The binder covers a largely helical surface, bordered by a strand, on a bacterial addiction module toxin of the RelE/StbE family. Structures and outcomes here are computed, not measured: each change in binding reflects how a prediction rates that variant's interface.

Target sequence: MDTQNTLTLMWGDDAAADFKKILDFLEENSPAAMERLIAAVENKTEELRSFPKMHRIGRMDGTREMLVKPSYVIVYTETDEVIRINRMLHTSQQWP

Starting binder: KLSAKAREKITDAFKQEVRGILKQFDKESKGDIPQEKFKKFMDQLRGAASDFEDDLEDAEFAEAFAEEEQ

This is the structural model for those sequences.
Amino acid sequence: MDTQNTLTLMWGDDAAADFKKILDFLEENSPAAMERLIAAVENKTEELRSFPKMHRIGRMDGTREMLVKPSYVIVYTETDEVIRINRMLHTSQQWP
Amino acid sequence: KLSAKAREKITDAFKQEVRGILKQFDKESKGDIPQEKFKKFMDQLRGAASDFEDDLEDAEFAEAFAEEEQ
């Protein structure tokens, strides 16, 4: 057994901006929800490094979508070596 | 329960701390960001949120305790 199951994970600019916008909203409205979301994102993205293909094929070509809590979706791509987080969106948002 | 003025003061301090962390994150986040750097900022934000909740609990306890001493 020679295959590493833990991949390099990178956050793209759009995803980092998405996350900051969500945190800014939660900081204003529900700091406890902010803490819980951050913890959930940490847990789910670390899980993703070991199981990059576990989540559904995404709406955009070449992507997959991972739910975080019932309200957020992370849109990502994966290769054999790298996971890139492309977007983080609330499930009520229109996208792409 | 905690007075509106006391809650506002604690909330304002929390907001200022969070905005400082996010400002630093913005400065350090040019291009793609490795998970390890992103996690560092997430840990700072979790700490701020935890401190905020502790500050609210401490203030609520202090007000409740003072009311019992009347």
């Amino acid at each position: 057994m020679d295959t590493q199951n833990t991949l390099t994970l990178m956050w793209g600019d759009d995803a980092a901006a998405d996350f900051k916008k969500i945190l800014d909203f939660l900081e204003e409205n529900s700091p406890a929800a902010m803490e819980r979301l951050i913890a959930a994102v940490e847990n789910k993205t670390e899980e993703l490094r070991s199981f990059p293909k576990m989540h559904r094929i995404g709406r955009m070509d070449g992507t997959r979508e991972m739910l975080v809590k019932p309200s957020y979706v992370i849109v990502y791509t994966e290769t054999d070596e790298v996971i890139r987080i492309n977007r983080m969106l609330h499930t009520s948002q229109q996208w792409p | 329960k905690l007075s509106a003025k006391a809650r506002e003061k604690i909330t304002d301090a929390f907001k200022q701390e969070v905005r400082g962390i996010l400002k630093q994150f913005d400065k350090e986040s040019k291009g793609d960001i490795p998970q390890e750097k992103f996690k560092k900022f997430m840990d700072q934000l979790r700490g701020a949120a935890s401190d905020f909740e502790d500050d609210l609990e401490d203030a609520e306890f202090a007000e409740a305790f003072a009311e019992e001493e009347q």

This 70-residue minibinder has two helices joined by a loop. Each design makes substitutions in the template, the best binder so far, and is compared with it.

The binder's Leu22, in the first helix, rests against target Lys20. What does Leu22Trp do?

Result: Computed binding goes down, and the template stays. The binder adopts another pose, with Trp22 against target Gly12, Asp13 and Ala16, perhaps because the ring is hard to accommodate in the original arrangement.

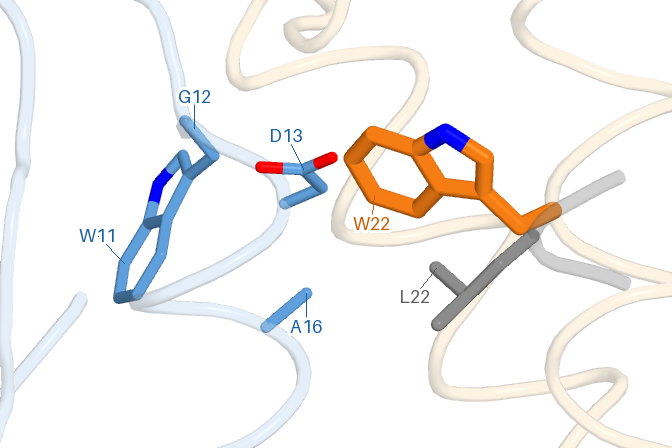
Leu22Trp near target Trp11, Gly12, Asp13 and Ala16, binders superimposed, with the old side chain gray, the new one orange and target residues blue. Throughout, dashed lines are the polar contacts of just the one model drawn; a bond that most other predictions lack is treated as absent in the text.

Loop residue Ile33 makes a backbone hydrogen bond with target Trp11, and second-helix Glu36 forms a salt bridge with target Arg49. What follows from Ile33Met + Glu36Asp?

Result: The modelled interface is essentially unchanged, so neither is kept. Met33 retains the backbone bond, while the shorter Asp36 loses the salt bridge, which appears dispensable.

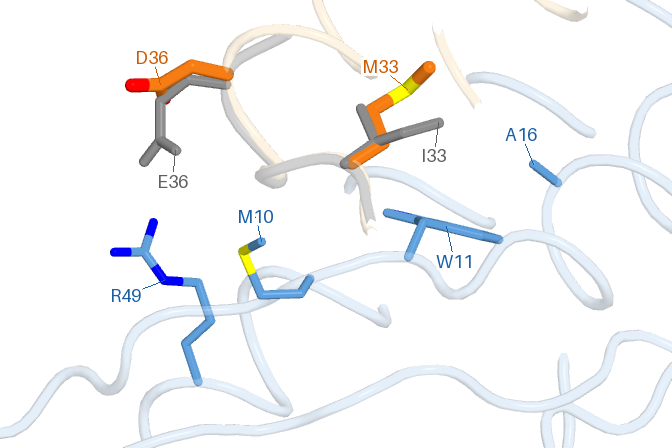
Ile33Met + Glu36Asp with target Met10, Trp11 and Arg49.

In the second helix, Phe38 lies against target Trp11, Ala16 and Phe19. How does Phe38Met fare?

Result: Computed binding goes up, and this becomes the template. Met38 touches target Trp11 and Phe19, and the binder's Lys39 now meets target Glu46. A flexible hydrophobic chain may fit these aromatics better than a rigid ring.

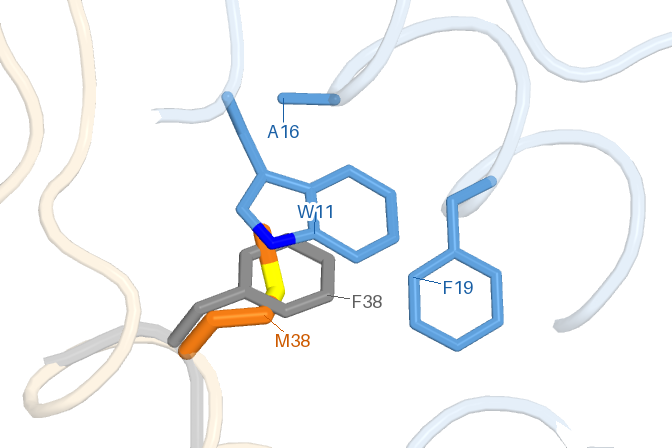
Phe38Met with target Trp11, Ala16 and Phe19.

Glu36 pairs with target Arg49, while second-helix Arg46 touches target Ile38 and pairs with target Glu42. What about Glu36Gln + Arg46Lys?

Result: Predicted affinity holds about level, and the template stands. Gln36 has no lasting contact. Lys46 preserves both of arginine's contacts and adds target Glu35, suggesting that either positive side chain serves.

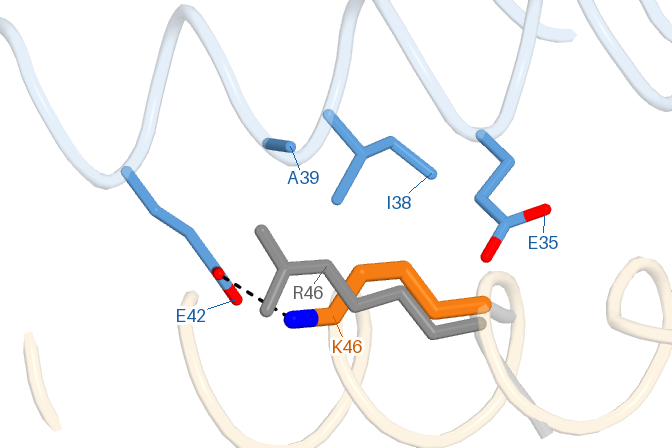
Arg46Lys with target Glu35, Ile38, Ala39 and Glu42.

Gln35, opening the second helix, meets target Leu9 through packing and a backbone bond, and hydrogen-bonds to target Trp11, Thr45 and Glu46. What does Gln35Phe bring?

Result: Computed binding hardly moves, and the substitution is not adopted. Phe35 keeps the backbone bond and lies against target Leu9, Thr45, Glu46 and Arg49, plausibly trading polar bonds for packing of similar worth.

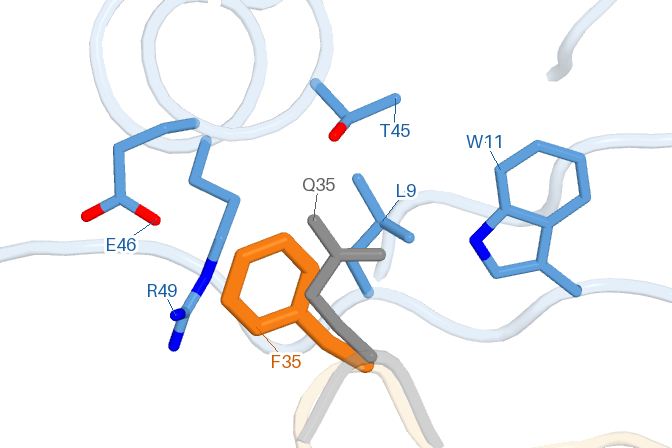
Gln35Phe with target Leu9, Trp11, Thr45, Glu46 and Arg49.

Leu22 still touches target Lys20. What does Leu22Trp do with Met38 in place?

Result: The modelled interface improves, and Trp22 joins the template. The pose holds, with the ring against target Lys20 and Leu23. Only position 38 distinguishes this from the first design, so methionine there may allow tryptophan to settle.

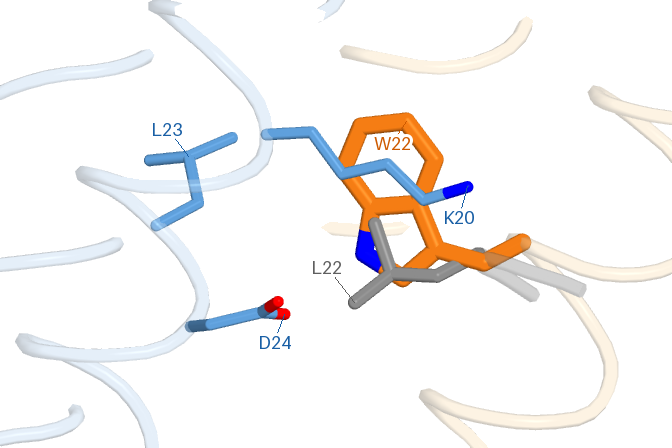
Leu22Trp with target Lys20, Leu23 and Asp24.

Along the second helix, Met42 contacts target Phe19, Ile38, Val41 and Glu42, and Phe52 contacts target Pro31. What is the effect of Met42Asp + Phe52Tyr?

Result: The pair is expected to reduce affinity and is dropped. The pose changes, and neither new residue holds a contact. Aspartate seems ill suited to a mostly hydrophobic patch beside a glutamate, but the tyrosine may share the blame.

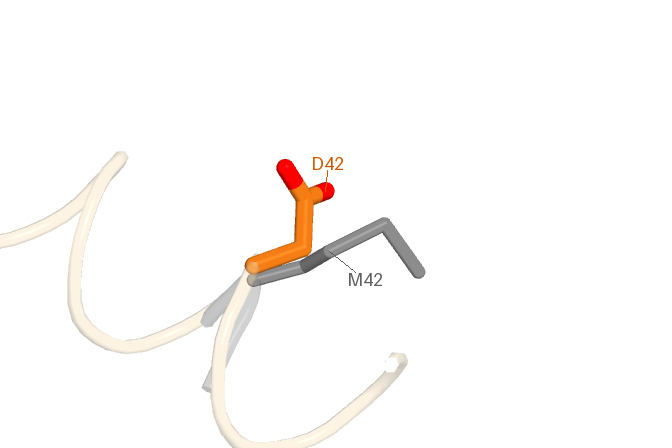
Met42Asp with the binders superimposed and no target residue near enough to draw.

Second-helix Lys39 lies against target Glu42 and forms a salt bridge with target Glu46. How does Lys39Gln compare?

Result: Computed binding goes down, so lysine stays. Gln39 hydrogen-bonds to target Glu42, but both it and the binder's Gln35 lose touch with target Glu46. This acidic patch probably favors a positive charge.

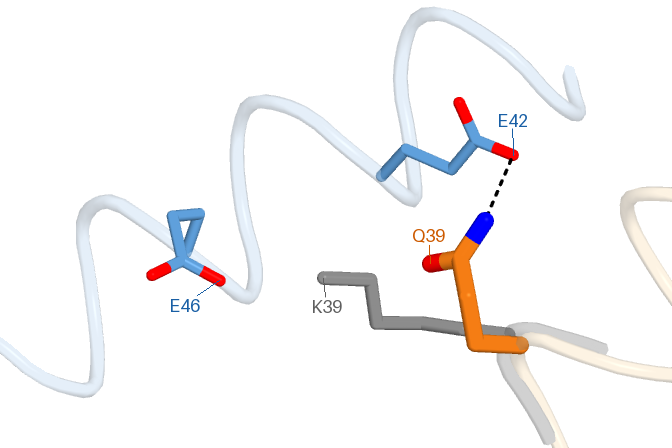
Lys39Gln with target Glu42 and Glu46.

Phe14, in the first helix, sits against target Glu27, Pro31 and Met34. What happens with Phe14Leu?

Result: The modelled interface deteriorates sharply, and the design is set aside. Leu14 reaches target Glu27 and Pro31 but not Met34, and likely fills the site less well than the flat ring.

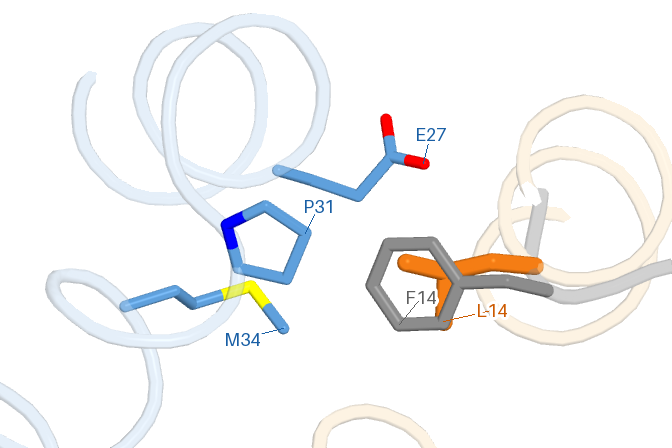
Phe14Leu with target Glu27, Pro31 and Met34.

With Phe14 on those same target residues, what does Phe14Trp do?

Result: Computed binding falls steeply, and phenylalanine remains. The prediction cannot place this binder with confidence, so its contacts are unknown. The larger ring may simply not fit.

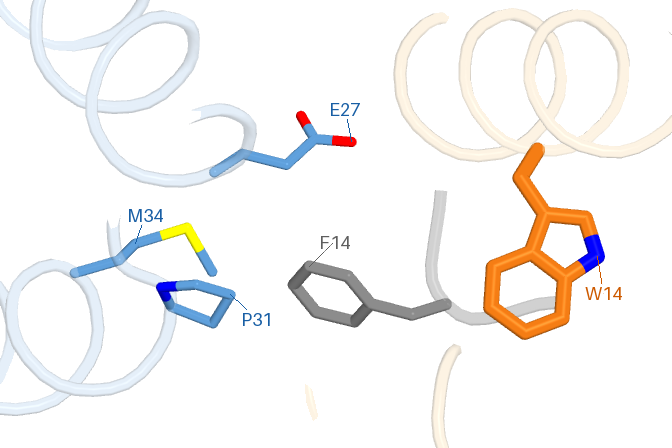
Phe14Trp laid onto the template's pose, with target Glu27, Pro31 and Met34.

Second-helix Asp43 sits near the like-charged target Glu42. Does Asp43Ala matter?

Result: No appreciable change in affinity is expected, and the template is retained. Ala43 makes no lasting contact, and the binder's Arg46 gains a salt bridge with target Glu35. Any repulsion was apparently minor.

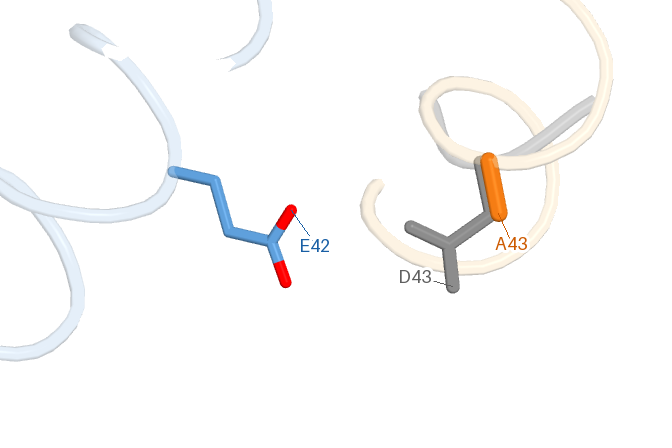
Asp43Ala with target Glu42.

Asp26, in the first helix, has no stable target contact in this template. What comes of Asp26Leu?

Result: Computed binding stays about the same, and aspartate is kept. Leu26 finds no partner either, consistent with a peripheral position.

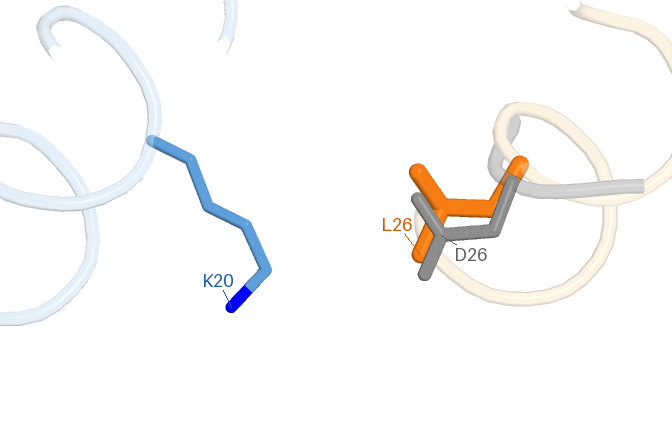
Asp26Leu with target Lys20.

Asp26 is unengaged, while Gln35 bonds to target Leu9, Trp11, Thr45 and Glu46. How does Asp26Trp + Gln35Glu fare?

Result: The modelled interface deteriorates, and both are discarded. Trp26 touches target Ala16, Ala17 and Lys20. Glu35 keeps the backbone bond and pairs with target Arg49, but loses glutamine's other hydrogen bonds and sits near target Glu46. Repulsion there is plausible, though either substitution could be responsible.

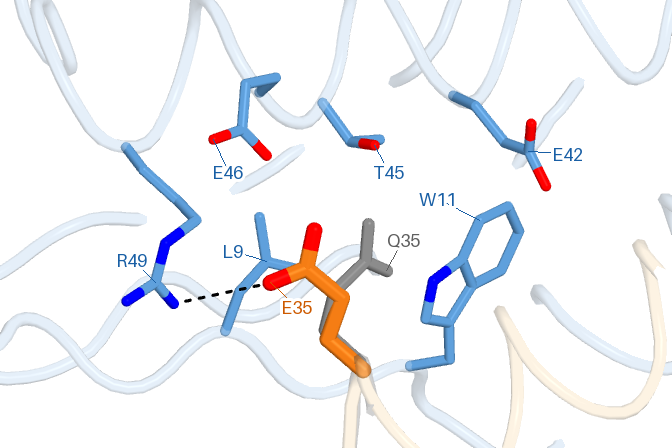
Gln35Glu with target Leu9, Trp11, Thr45, Glu46 and Arg49.

Trp22 rests on target Lys20 and Leu23. What does Trp22Gln change?

Result: Predicted affinity is much as before, and Trp22 stays. Gln22 holds no contact, while the binder's Phe25 now touches target Lys20. The ring's packing therefore seems replaceable and may not fully explain its earlier gain.

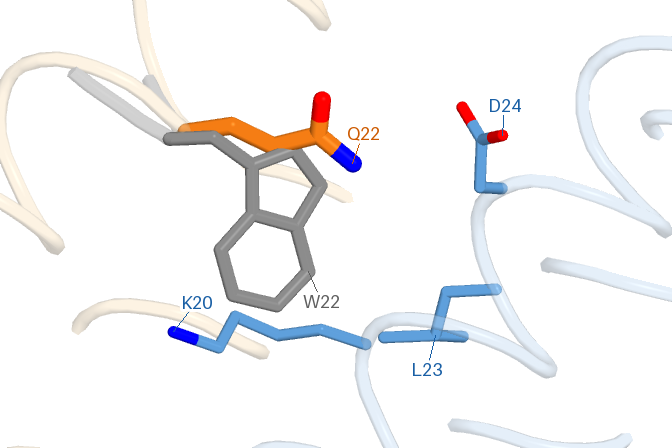
Trp22Gln with target Lys20, Leu23 and Asp24.

Phe14 lies on target Glu27, Pro31 and Met34. What follows from Phe14Asp?

Result: The substitution is expected to reduce affinity greatly and is rejected. The binder takes another pose, with Asp14 paired to target Lys21. A small acid presumably cannot replace the ring's packing, especially beside target Glu27.

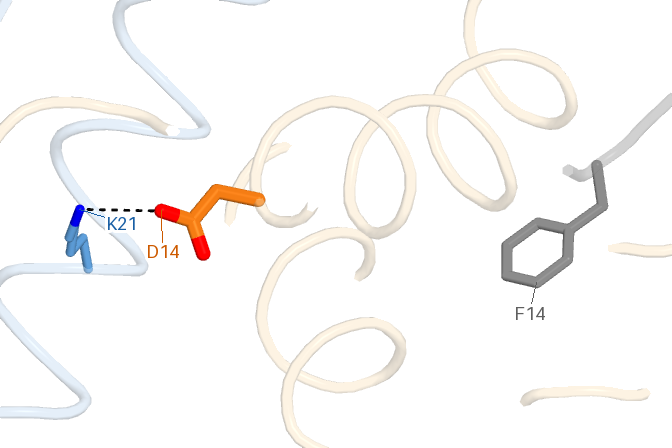
Phe14Asp with target Lys21, binders superimposed.

First-helix Glu8 has no stable target contact, and Gln35 bonds to target Leu9, Trp11, Thr45 and Glu46. What does Glu8Lys + Gln35Phe do?

Result: Computed binding goes up, and both enter the template. Phe35 again keeps its backbone bond and lies against target Leu9, Thr45, Glu46 and Arg49, while Lys8 has no partner. Added positive charge might suit this acidic surface, but Gln35Phe alone was neutral only on an earlier template, so neither can be credited separately.

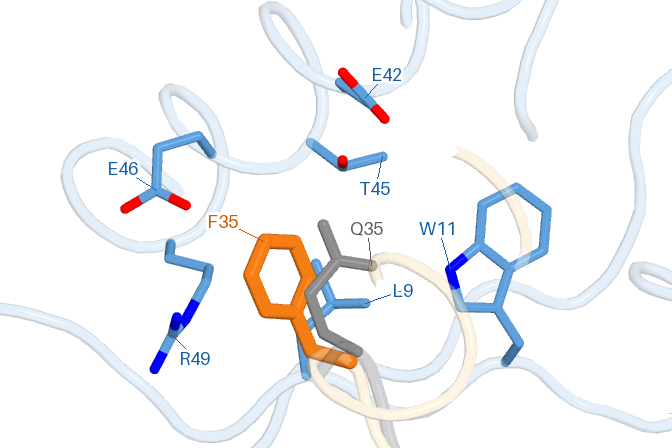
Gln35Phe with target Leu9, Trp11, Thr45, Glu46 and Arg49.

Phe52 touches target Pro31. How does Phe52Arg compare?

Result: The modelled interface deteriorates badly, so Phe52 stays. Arg52 still touches the proline, and the contacts do not explain the loss. An aromatic face may suit proline better than a flexible, charged chain.

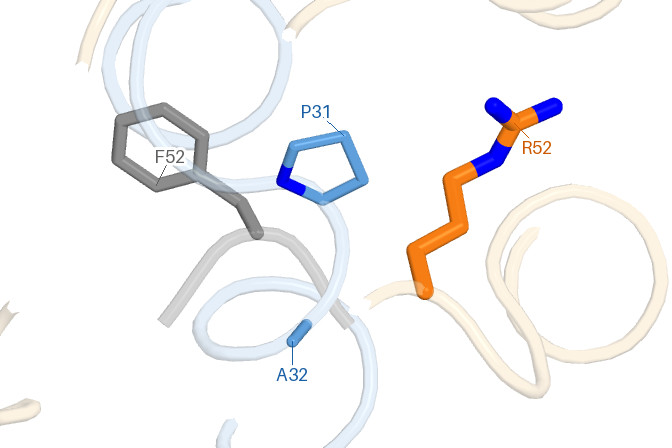
Phe52Arg with target Pro31 and Ala32, binders superimposed.

Glu69, at the far end of the second helix, has no stable target contact. What is the effect of Glu69Pro?

Result: Computed binding is about unchanged, and the template stands. Pro69 is also away from the target, and a helix breaker so near the terminus probably disturbs little.

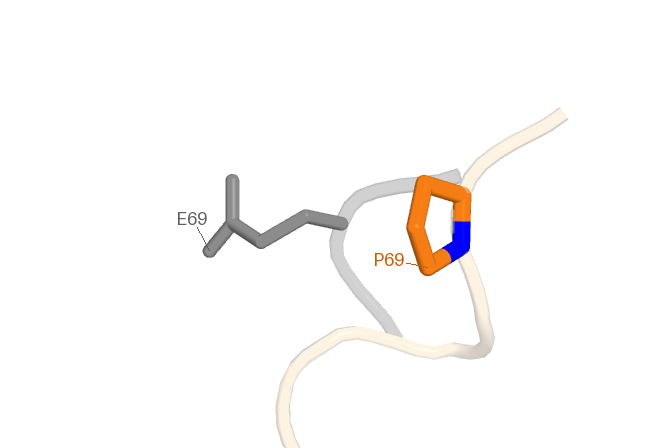
Glu69Pro with the binders superimposed and no target residue near enough to draw.

The best design carries Glu8Lys + Leu22Trp + Gln35Phe + Phe38Met. Its interface is confidently modelled, and its predicted binding is far better than that of the starting binder.

Final binder: KLSAKARKKITDAFKQEVRGIWKQFDKESKGDIPFEKMKKFMDQLRGAASDFEDDLEDAEFAEAFAEEEQ

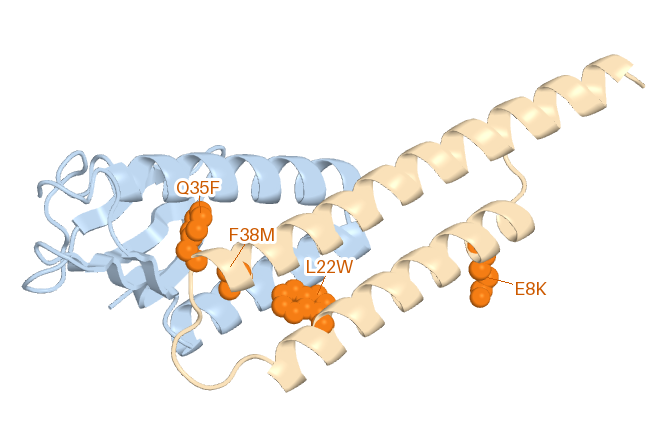
The final complex, with the target pale blue, the binder pale orange and the substituted side chains as orange spheres.

On this target, the predictions favor phenylalanine at binder positions 14 and 52, both against target Pro31. Smaller, larger and acidic replacements at 14 all fare far worse, as does arginine at 52. They favor methionine over phenylalanine at 38, beside target Trp11, and the best design retains Met42 on the hydrophobic patch of target Phe19, Ile38 and Val41. Lysine at 39 and a positive side chain at 46 suit the target's Glu42 and Glu46, while the backbone at binder positions 33 and 35 pairs with the target's strand.

Glutamine or phenylalanine serves at 35, the latter doing best alongside Lys8. Tryptophan at 22 helps only with Met38 present, and glutamine does about as well. Positions 26, 36, 43 and 69 tolerate some change. The predictions argue against disturbing the two phenylalanines or neutralizing Lys39 and, less firmly because they come from paired substitutions, against acids at 35 or 42.